Side-chain requirements for antibody recognition of a YceI-like protein

A polar, acidic protein surface is already well solvated, so a binder must replace the water it displaces with well-placed hydrogen bonds, complementary charges and close packing. The site considered here, formed largely by loops of a lipid/polyisoprenoid-binding YceI-like domain-containing protein from Bacteroidota, posed this problem for an antibody Fv. All structures and effects on binding were computed rather than measured.

Target sequence: MKPILILLGLLFCAQGVAQKYYTKTGKIDFEASVAAFEPVKASHQAVTAILDTDTGDLAILALVKGFRFRNALMEEHFNENYAESDQYPKATFKGNLANFSTDDLGEVKTYTANGTLNFHGQSQEITTKVKLRPEGSTHVLETAFSVAPETFGIEIPSVVSEKISKQINIDVVLTLIKK

Starting design: VH: QVQLQQSGPGLVKPSGTLSLTCAVSGASINVGIKWSWVRQSPGRGLEWIGGIRVGVPIKYSPSLKSRVTMSVDQPKNQFSLHLTSVTAADTAVYYCARERRGALYWGQGTLVTVSS VL: DIQLTQSPSSLSVSVGDRVTITCRASQALLSPIAWYQQKPGKAPKLLLYANSNLGSGVPSRFSGSGSGTDFTLTISSLQPEDFATYYCQHSNKQIFFGGGTKVEIK

Computed backbone of the complex, before any changes:
């Protein structure tokens, strides 16, 4: 009697994977520079994000200590004196892309995103334009918006206030892959 | 290691001003650290009075804001509390504290009694 | 304003007992809480910060958990020196304290 190998275990593919796109290496840049002074800017390269393509729900998470400044002393002051990252370790956004449809994933499209940004123990409603474009097997999500530090309870000491912009420009780039 | 040493009178007359000082050693008060005053009474438990961070406006408890002032003496590395128009309800143990990571590291406490 | 409600307000326990103290916030918190131990005539001592991190010199029988509105302090095996009053605290713009929980050794 010849032994016959039967591979029946492969009939149960990994089912139940949600239709979600995600990244763990998303990018957030912020800039608070004033032209006459040393640049005040930082970059984060380890941002986590999930887009639920069934609902258009978007969630973004950045560990605040992941923001890198070129100047190490400026980075220390950011974490200790402004963001207080030991007390408020996370920046989060939870929102929705209005009128999102998976049928549009193959094309470049701009959505209005509405959601809540939590940072430094404060919640703020943010509305921003989000551009989503296909790139090979991925989708690139881009958005930019501005915030004032005082809306997040961040007070700029008077001795440095002329060196730091009153509006913080934020740029987000997420290269999303299918989960 | 940071240490907090409180000083000031333990007896204050009604309508008077309560004044306390907290001397800091082992850290500079002008290095972006948060400092607080807290009081404790049998009837109200622990109550935050206000907080200092050098270079930004001092924060006061809304319930005490009209009667409280706080100040910093940077050369002496000290910060102080003044509470005006005191009554018997202000009798409490008063603490200064360092705030770090949302938690407090407390001084020894000073019992202040408001009595004629 | 945030209100922190501790329960129970007091309890009577035996050495070796597992003790759980709760702190409930009146709304979801955007920053973590701290826990303090206070013995009579002494200043409060930090036990836990950031919900669950042990303070300096604090024995590992103390632990903390929770998020949102509900937080707990646990003493896994009560020791005679754990007789004290315990407070929770939240810091965000202002500082708020719980009403305290007095732990008495039976």
């Amino acid at each position: 009697m010849k032994p016959i190998l039967i591979l029946l275990g492969l009939l149960f593919c990994a089912q139940g994977v949600a239709q979600k796109y995600y990244t763990k290496t998303g990018k957030i840049d912020f800039e608070a520079s004033v032209a006459a002074f040393e640049p005040v800017k930082a970059s984060h390269q380890a941002v986590t994000a999930i887009l639920d393509t069934d609902t258009g729900d978007l969630a973004i998470l950045a560990l605040v200590k992941g923001f890198r400044f070129r100047n190490a002393l400026m980075e220390e002051h950011f974490n200790e004196n402004y963001a207080e990252s030991d007390q408020y370790p996370k920046a989060t956004f939870k929102g929705n892309l209005a009128n999102f449809s998976t049928d549009d994933l193959g094309e470049v499209k701009t959505y209005t995103a509405n959601g809540t940004l939590n940072f430094h123990g404060q919640s703020q409603e943010i509305t921003t334009k989000v551009k989503l474009r296909p790139e090979g097997s991925t989708h690139v999500l881009e958005t930019a918006f501005s915030v004032a530090p005082e809306t997040f309870g961040i007070e700029i000491p008077s001795v440095v206030s002329e060196k730091i912009s009153k509006q913080i420009n934020i740029d987000v780039v997420l290269t999303l892959i299918k989960k | 290691q940071v240490q907090l040493q409180q000083s000031g009178p333990g007896l204050v007359k009604p309508s008077g001003t309560l004044s306390l000082t907290c001397a800091v050693s082992g850290a500079s008060i002008n290095v972006g650290i948060k400092w607080s005053w807290v009081r404790q009474s049998p009837g109200r438990g622990l109550e935050w009075i206000g907080g200092i961070r050098v270079g930004v406006p001092i924060k006061y408890s809304p319930s005490l804001k009209s009667r409280v002032t706080m100040s910093v003496d940077q050369p002496k590395n000290q910060f102080s509390l003044h509470l005006t128009s005191v009554t018997a309800a202000d009798t409490a143990v008063y603490y200064c504290a360092r705030e770090r990571r949302g938690a407090l590291y407390w001084g020894q406490g000073t019992l202040v009694t408001v009595s004629s | 304003d945030i209100q922190l409600t501790q329960s129970p307000s007091s309890l009577s326990v035996s050495v070796g007992d597992r003790v759980t103290i709760t702190c409930r916030a009146s709304q979801a918190l955007l920053s973590p809480i701290a826990w303090y131990q206070q013995k009579p005539g002494k200043a409060p001592k930090l036990l836990l910060y950031a919900n669950s991190n042990l303070g300096s010199g604090v024995p590992s029988r103390f632990s903390g958990s929770g998020s949102g509105t509900d937080f707990t302090l646990t003493i896994s095996s009560l020791q005679p020196e754990d007789f004290a009053t315990y407070y929770c605290q939240h810091s965000n713009k202002q500082i708020f304290f719980g009403g305290g929980t007095k732990v008495e050794i039976k």

Residues are numbered sequentially along each chain, not by an antibody convention. In the starting model, heavy K34 and K59 formed salt bridges with target E84 and E155, respectively, and heavy R53 hydrogen-bonded to the backbone of target N81. Heavy V56 rested against target E155, and heavy R101 against target D86. Light L30, S31, S91, N92 and K93 together covered target Q87, Y88, G121 and Q122. Each candidate was made from the best design so far and compared with it.

1. Heavy G55R, in CDR-H2, ranked far lower than the starting design. The glycine had only grazed target P157 and S158, and with arginine the complex could not be modelled reliably. The loop may have lacked room for a long side chain, or needed glycine's backbone freedom.

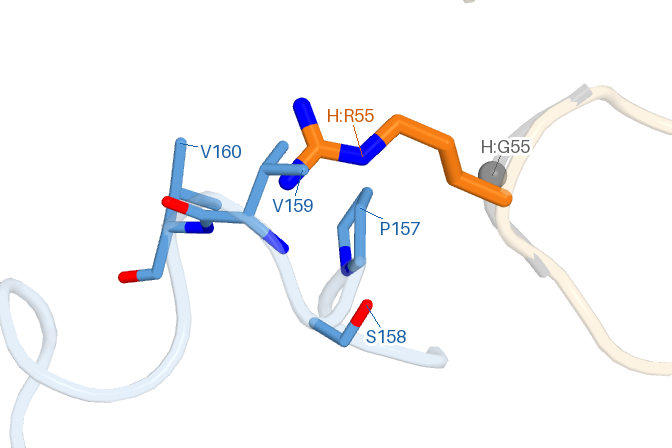
Heavy G55R overlaid on the earlier pose near target P157, S158, V159 and V160, with the old side chain gray, the new one orange and target residues blue. Throughout, dashed lines are the polar contacts of just the one model drawn; some don't hold up in repeat predictions, and the text doesn't count them.

2. Heavy G102D, in CDR-H3, was predicted to diminish binding greatly. Glycine had made marginal contact with target Q87, whereas the aspartate candidate had no dependable binding geometry. Added bulk, an extra negative charge near an acidic site or backbone strain could each have been responsible.

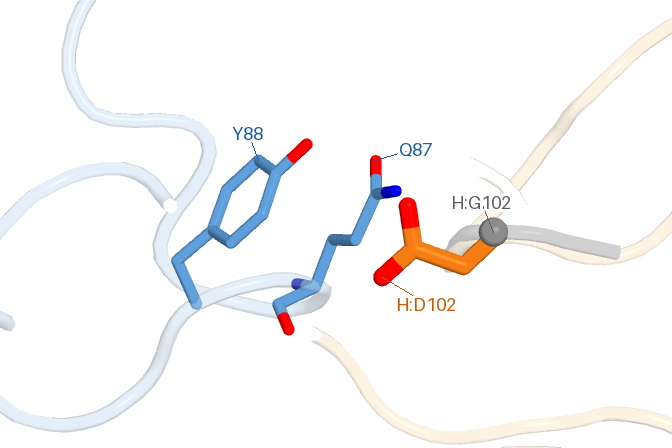
Heavy G102D overlaid on the earlier pose, beside target Q87 and Y88.

3. Light P32A, in CDR-L1, was expected to enhance affinity and was carried forward. Proline had scarcely reached target Q87, but alanine formed a backbone-to-backbone hydrogen bond with it. Proline lacks an amide hydrogen and restricts the chain, so its replacement plausibly supplied a donor or let the loop settle into a bonding position.

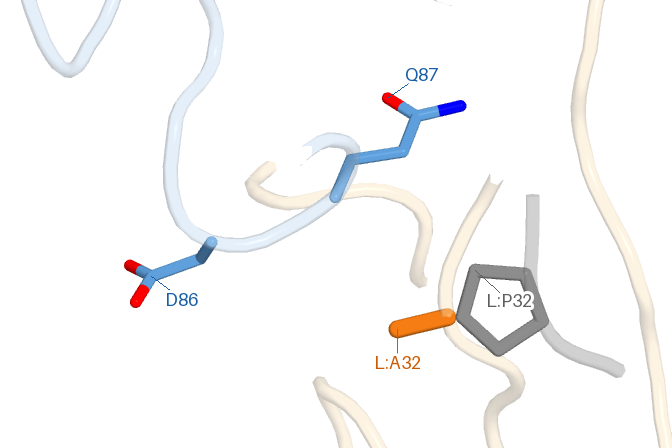
Light P32A with target D86 and Q87.

4. The candidate carrying light S91K, in CDR-L3, ranked lower. Lysine kept the backbone hydrogen bonds to target Q87 and Y88 but lost serine's side-chain bond to Q87. Neighbouring light N92 lost its packing against target Y88 and its hydrogen bonds to Y88 and the G121 backbone, while heavy E99 came close to the like-charged target E84. The longer side chain appeared to disturb a closely fitted polar network.

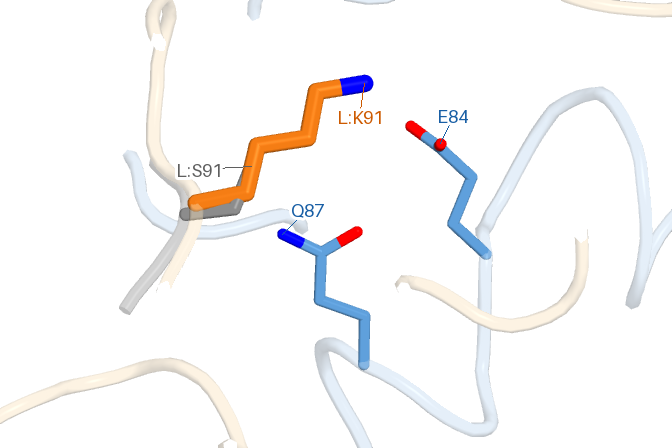
Light S91K with target E84 and Q87.

5. Heavy G32M, in CDR-H1, was predicted to boost binding and joined light P32A in the best design so far. Where glycine had hardly met target N81, methionine packed against it. Its flexible, nonpolar side chain probably filled unused space without introducing a charge that needed a partner.

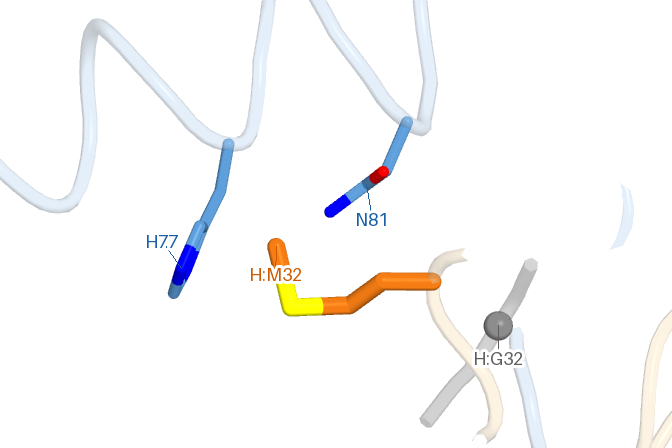
Heavy G32M with target H77 and N81.

6. Light L30Q, in CDR-L1, was expected to reduce affinity. Glutamine preserved leucine's packing against target G121 and added a hydrogen bond to target S123, while the backbone of heavy M32 gained one to target N81. These bonds may not have repaid the cost of removing water from a polar amide.

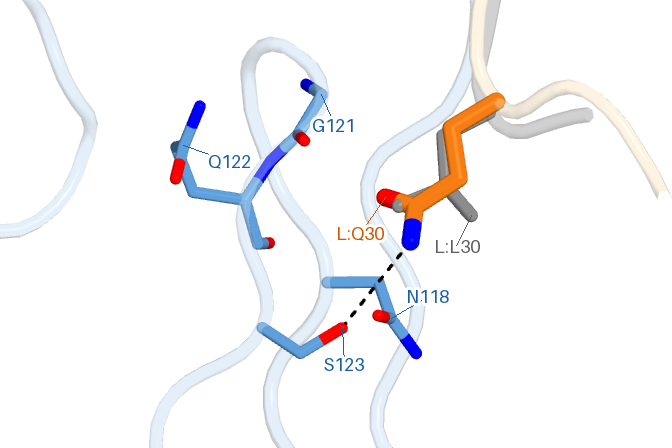
Light L30Q with target N118, G121, Q122 and S123.

7. With light L30N, the design also ranked lower. Asparagine still lay against target G121, and the backbone bond from heavy M32 to target N81 appeared again. The contacts alone did not explain the decline, although the results for both amides suggested a preference for leucine's nonpolar surface.

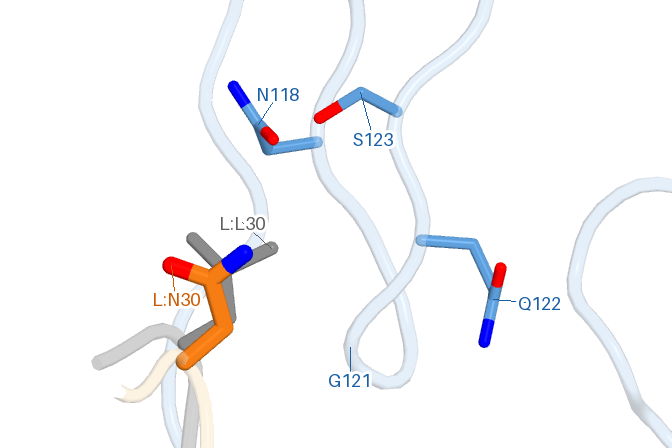
Light L30N with target N118, G121, Q122 and S123.

8. Heavy G102Y was expected to reduce affinity sharply. Replacing the glycine that skirted target Q87 again left no credible model of the complex. Since neutral tyrosine and charged aspartate fared alike, limited space or a need for glycine's backbone conformations was a likelier explanation than charge.

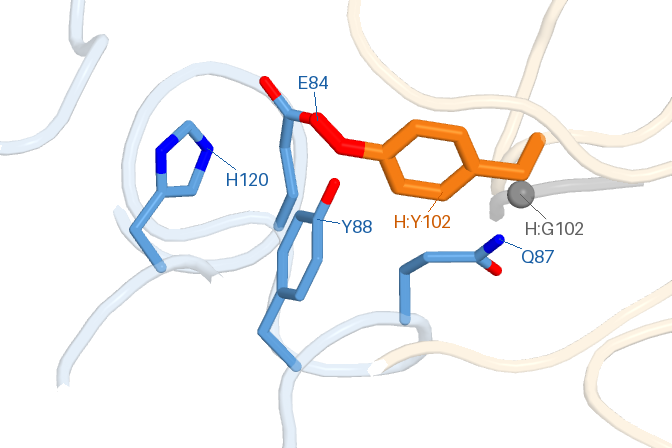
Heavy G102Y with target E84, Q87, Y88 and H120.

9. Light S31P, in CDR-L1, ranked far lower. Serine had packed against target Y88, but the proline candidate could not be placed on the target with confidence. Its ring may have distorted the loop, just beside the backbone bond between light A32 and target Q87.

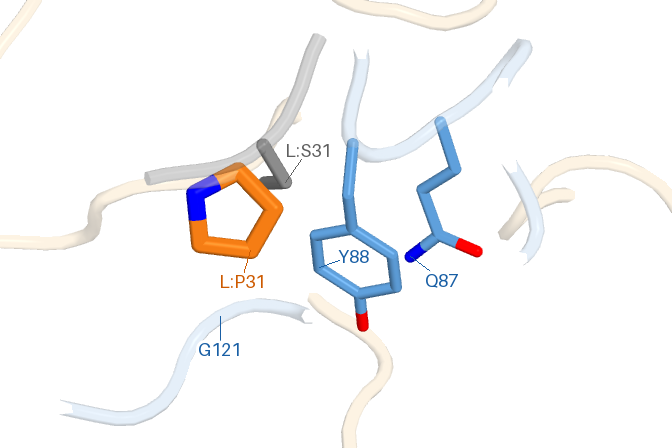
Light S31P with target Q87, Y88 and G121.

10. At the same position, light S31F was predicted to diminish binding. Phenylalanine maintained contact with target Y88, but light S91 lost its side-chain hydrogen bond to target Q87, and light N92 no longer packed against target G121. Although aromatic rings can pair favorably, this one seemed to displace neighbours that the small serine had accommodated.

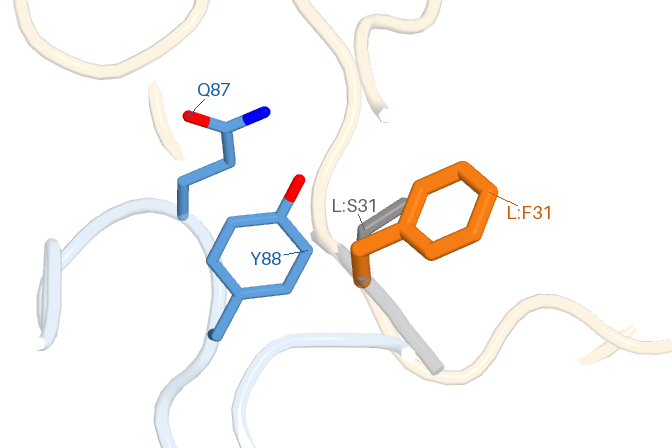
Light S31F with target Q87 and Y88.

11. The substitution heavy K34S, in CDR-H1, was expected to reduce affinity greatly. The salt bridge to target E84 disappeared, and serine made no persistent contact with the target. A new backbone hydrogen bond from heavy M32 to target N81 did not compensate, suggesting that the E84 carboxylate needed a positive partner long enough to reach it.

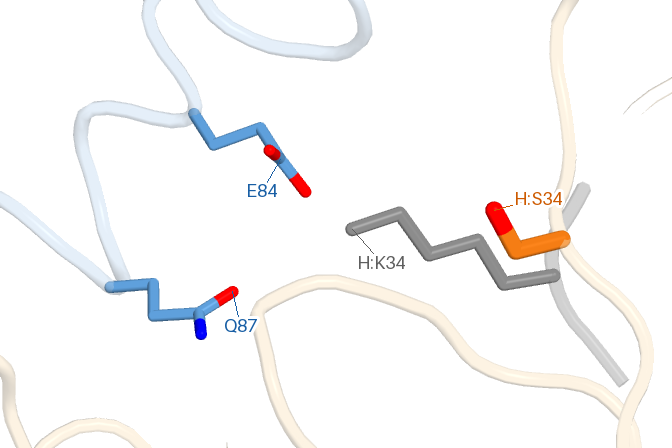
Heavy K34S with target E84 and Q87.

12. Heavy P57S, in CDR-H2, ranked higher and was retained. Proline had made no lasting target contact, whereas serine hydrogen-bonded to target E155. Heavy M32 also gained packing against target P157, although light A32 lost its packing against target Q87 and light S91 its backbone bond to target Y88. A hydroxyl suits a carboxylate partner, and this pairing, perhaps helped by a more flexible loop, apparently outweighed the losses.

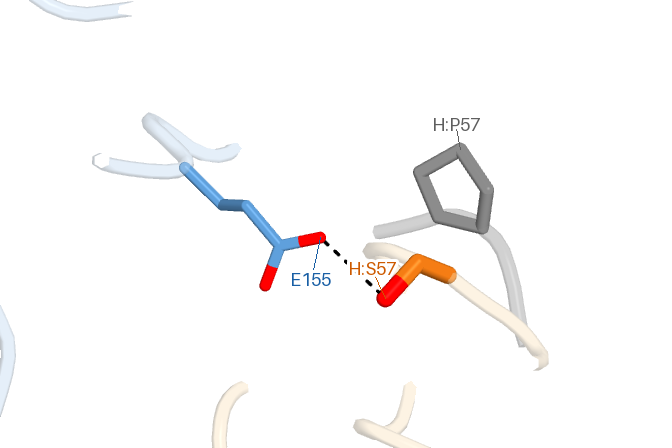
Heavy P57S with target E155.

13. Heavy R53Q, also in CDR-H2, was predicted to diminish binding severely. In the best design so far, arginine had both hydrogen-bonded to the backbone of target N81 and formed a salt bridge with target E155. No reliable complex emerged with glutamine, which presumably lacked the reach and charge to link these parts of the site.

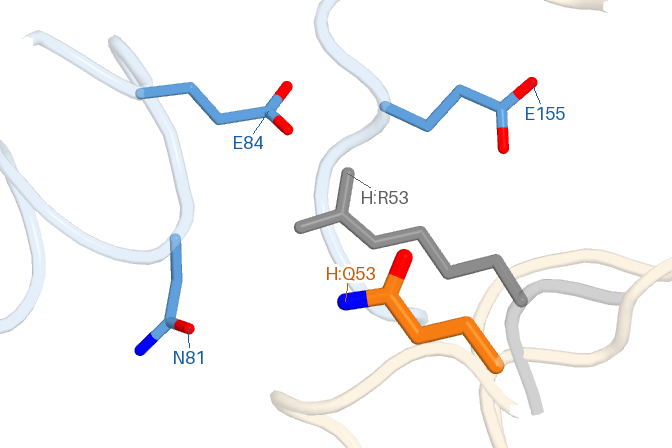
Heavy R53Q with target N81, E84 and E155.

14. The light L30G candidate ranked far lower. Leucine had by this stage packed against target N118, G121 and Q122, whereas glycine merely brushed target Q87 and Y88. Light A32 regained packing against target Q87, but light N92 lost its packing against target G121. Removing the side chain probably left this patch uncovered and loosened the loop.

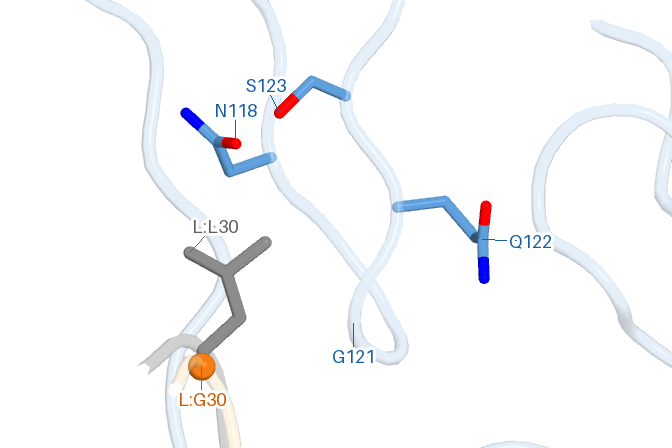
Light L30G with target N118, G121, Q122 and S123.

15. Light L30E was expected to reduce affinity. Glutamate retained leucine's contact with target N118 but not those with G121 and Q122. Taken together, the substitutions at this position suggested that polar side chains replaced leucine only partly, and that having no side chain cost more.

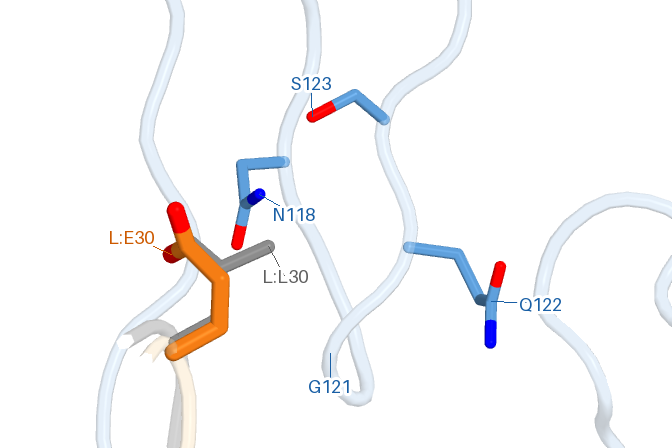
Light L30E with target N118, G121, Q122 and S123.

The best design overall was candidate 12, which combined light P32A, heavy G32M and heavy P57S. It ranked far higher than the starting design, and its interface was predicted with confidence.

Final design: VH: QVQLQQSGPGLVKPSGTLSLTCAVSGASINVMIKWSWVRQSPGRGLEWIGGIRVGVSIKYSPSLKSRVTMSVDQPKNQFSLHLTSVTAADTAVYYCARERRGALYWGQGTLVTVSS VL: DIQLTQSPSSLSVSVGDRVTITCRASQALLSAIAWYQQKPGKAPKLLLYANSNLGSGVPSRFSGSGSGTDFTLTISSLQPEDFATYYCQHSNKQIFFGGGTKVEIK

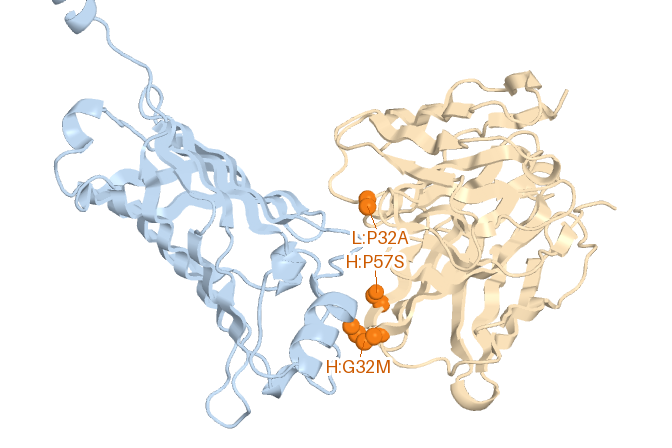
The final complex, with the target pale blue, the binder pale orange and side chains that differ from the start as orange spheres.

On the heavy chain, the predictions favored long, positively charged side chains facing the target's acids, notably heavy K34 at target E84 and heavy R53 between target E155 and the N81 backbone. Heavy R100 and R101 formed salt bridges with target E80 and D86 in the final model, but neither was varied. A small hydrogen-bond donor suited heavy position 57, beside target E155, and a flexible nonpolar side chain suited heavy position 32, against target N81, Y82 and P157.

On the light chain, the predictions favored hydrophobic leucine at position 30, over target N118, G121 and Q122. They also favored small residues at light positions 31, 32 and 91, which fitted around target Q87 and Y88 while light N92 bonded to target Y88 and G121. They argued against replacing the glycines at heavy positions 55 and 102 with larger residues, removing the charge at heavy 34 or 53, adding bulk at light 31 or 91, and placing a polar residue or glycine at light 30. Proline was disfavored at light 31, light 32 and heavy 57, where the loops probably needed freedom to meet the target.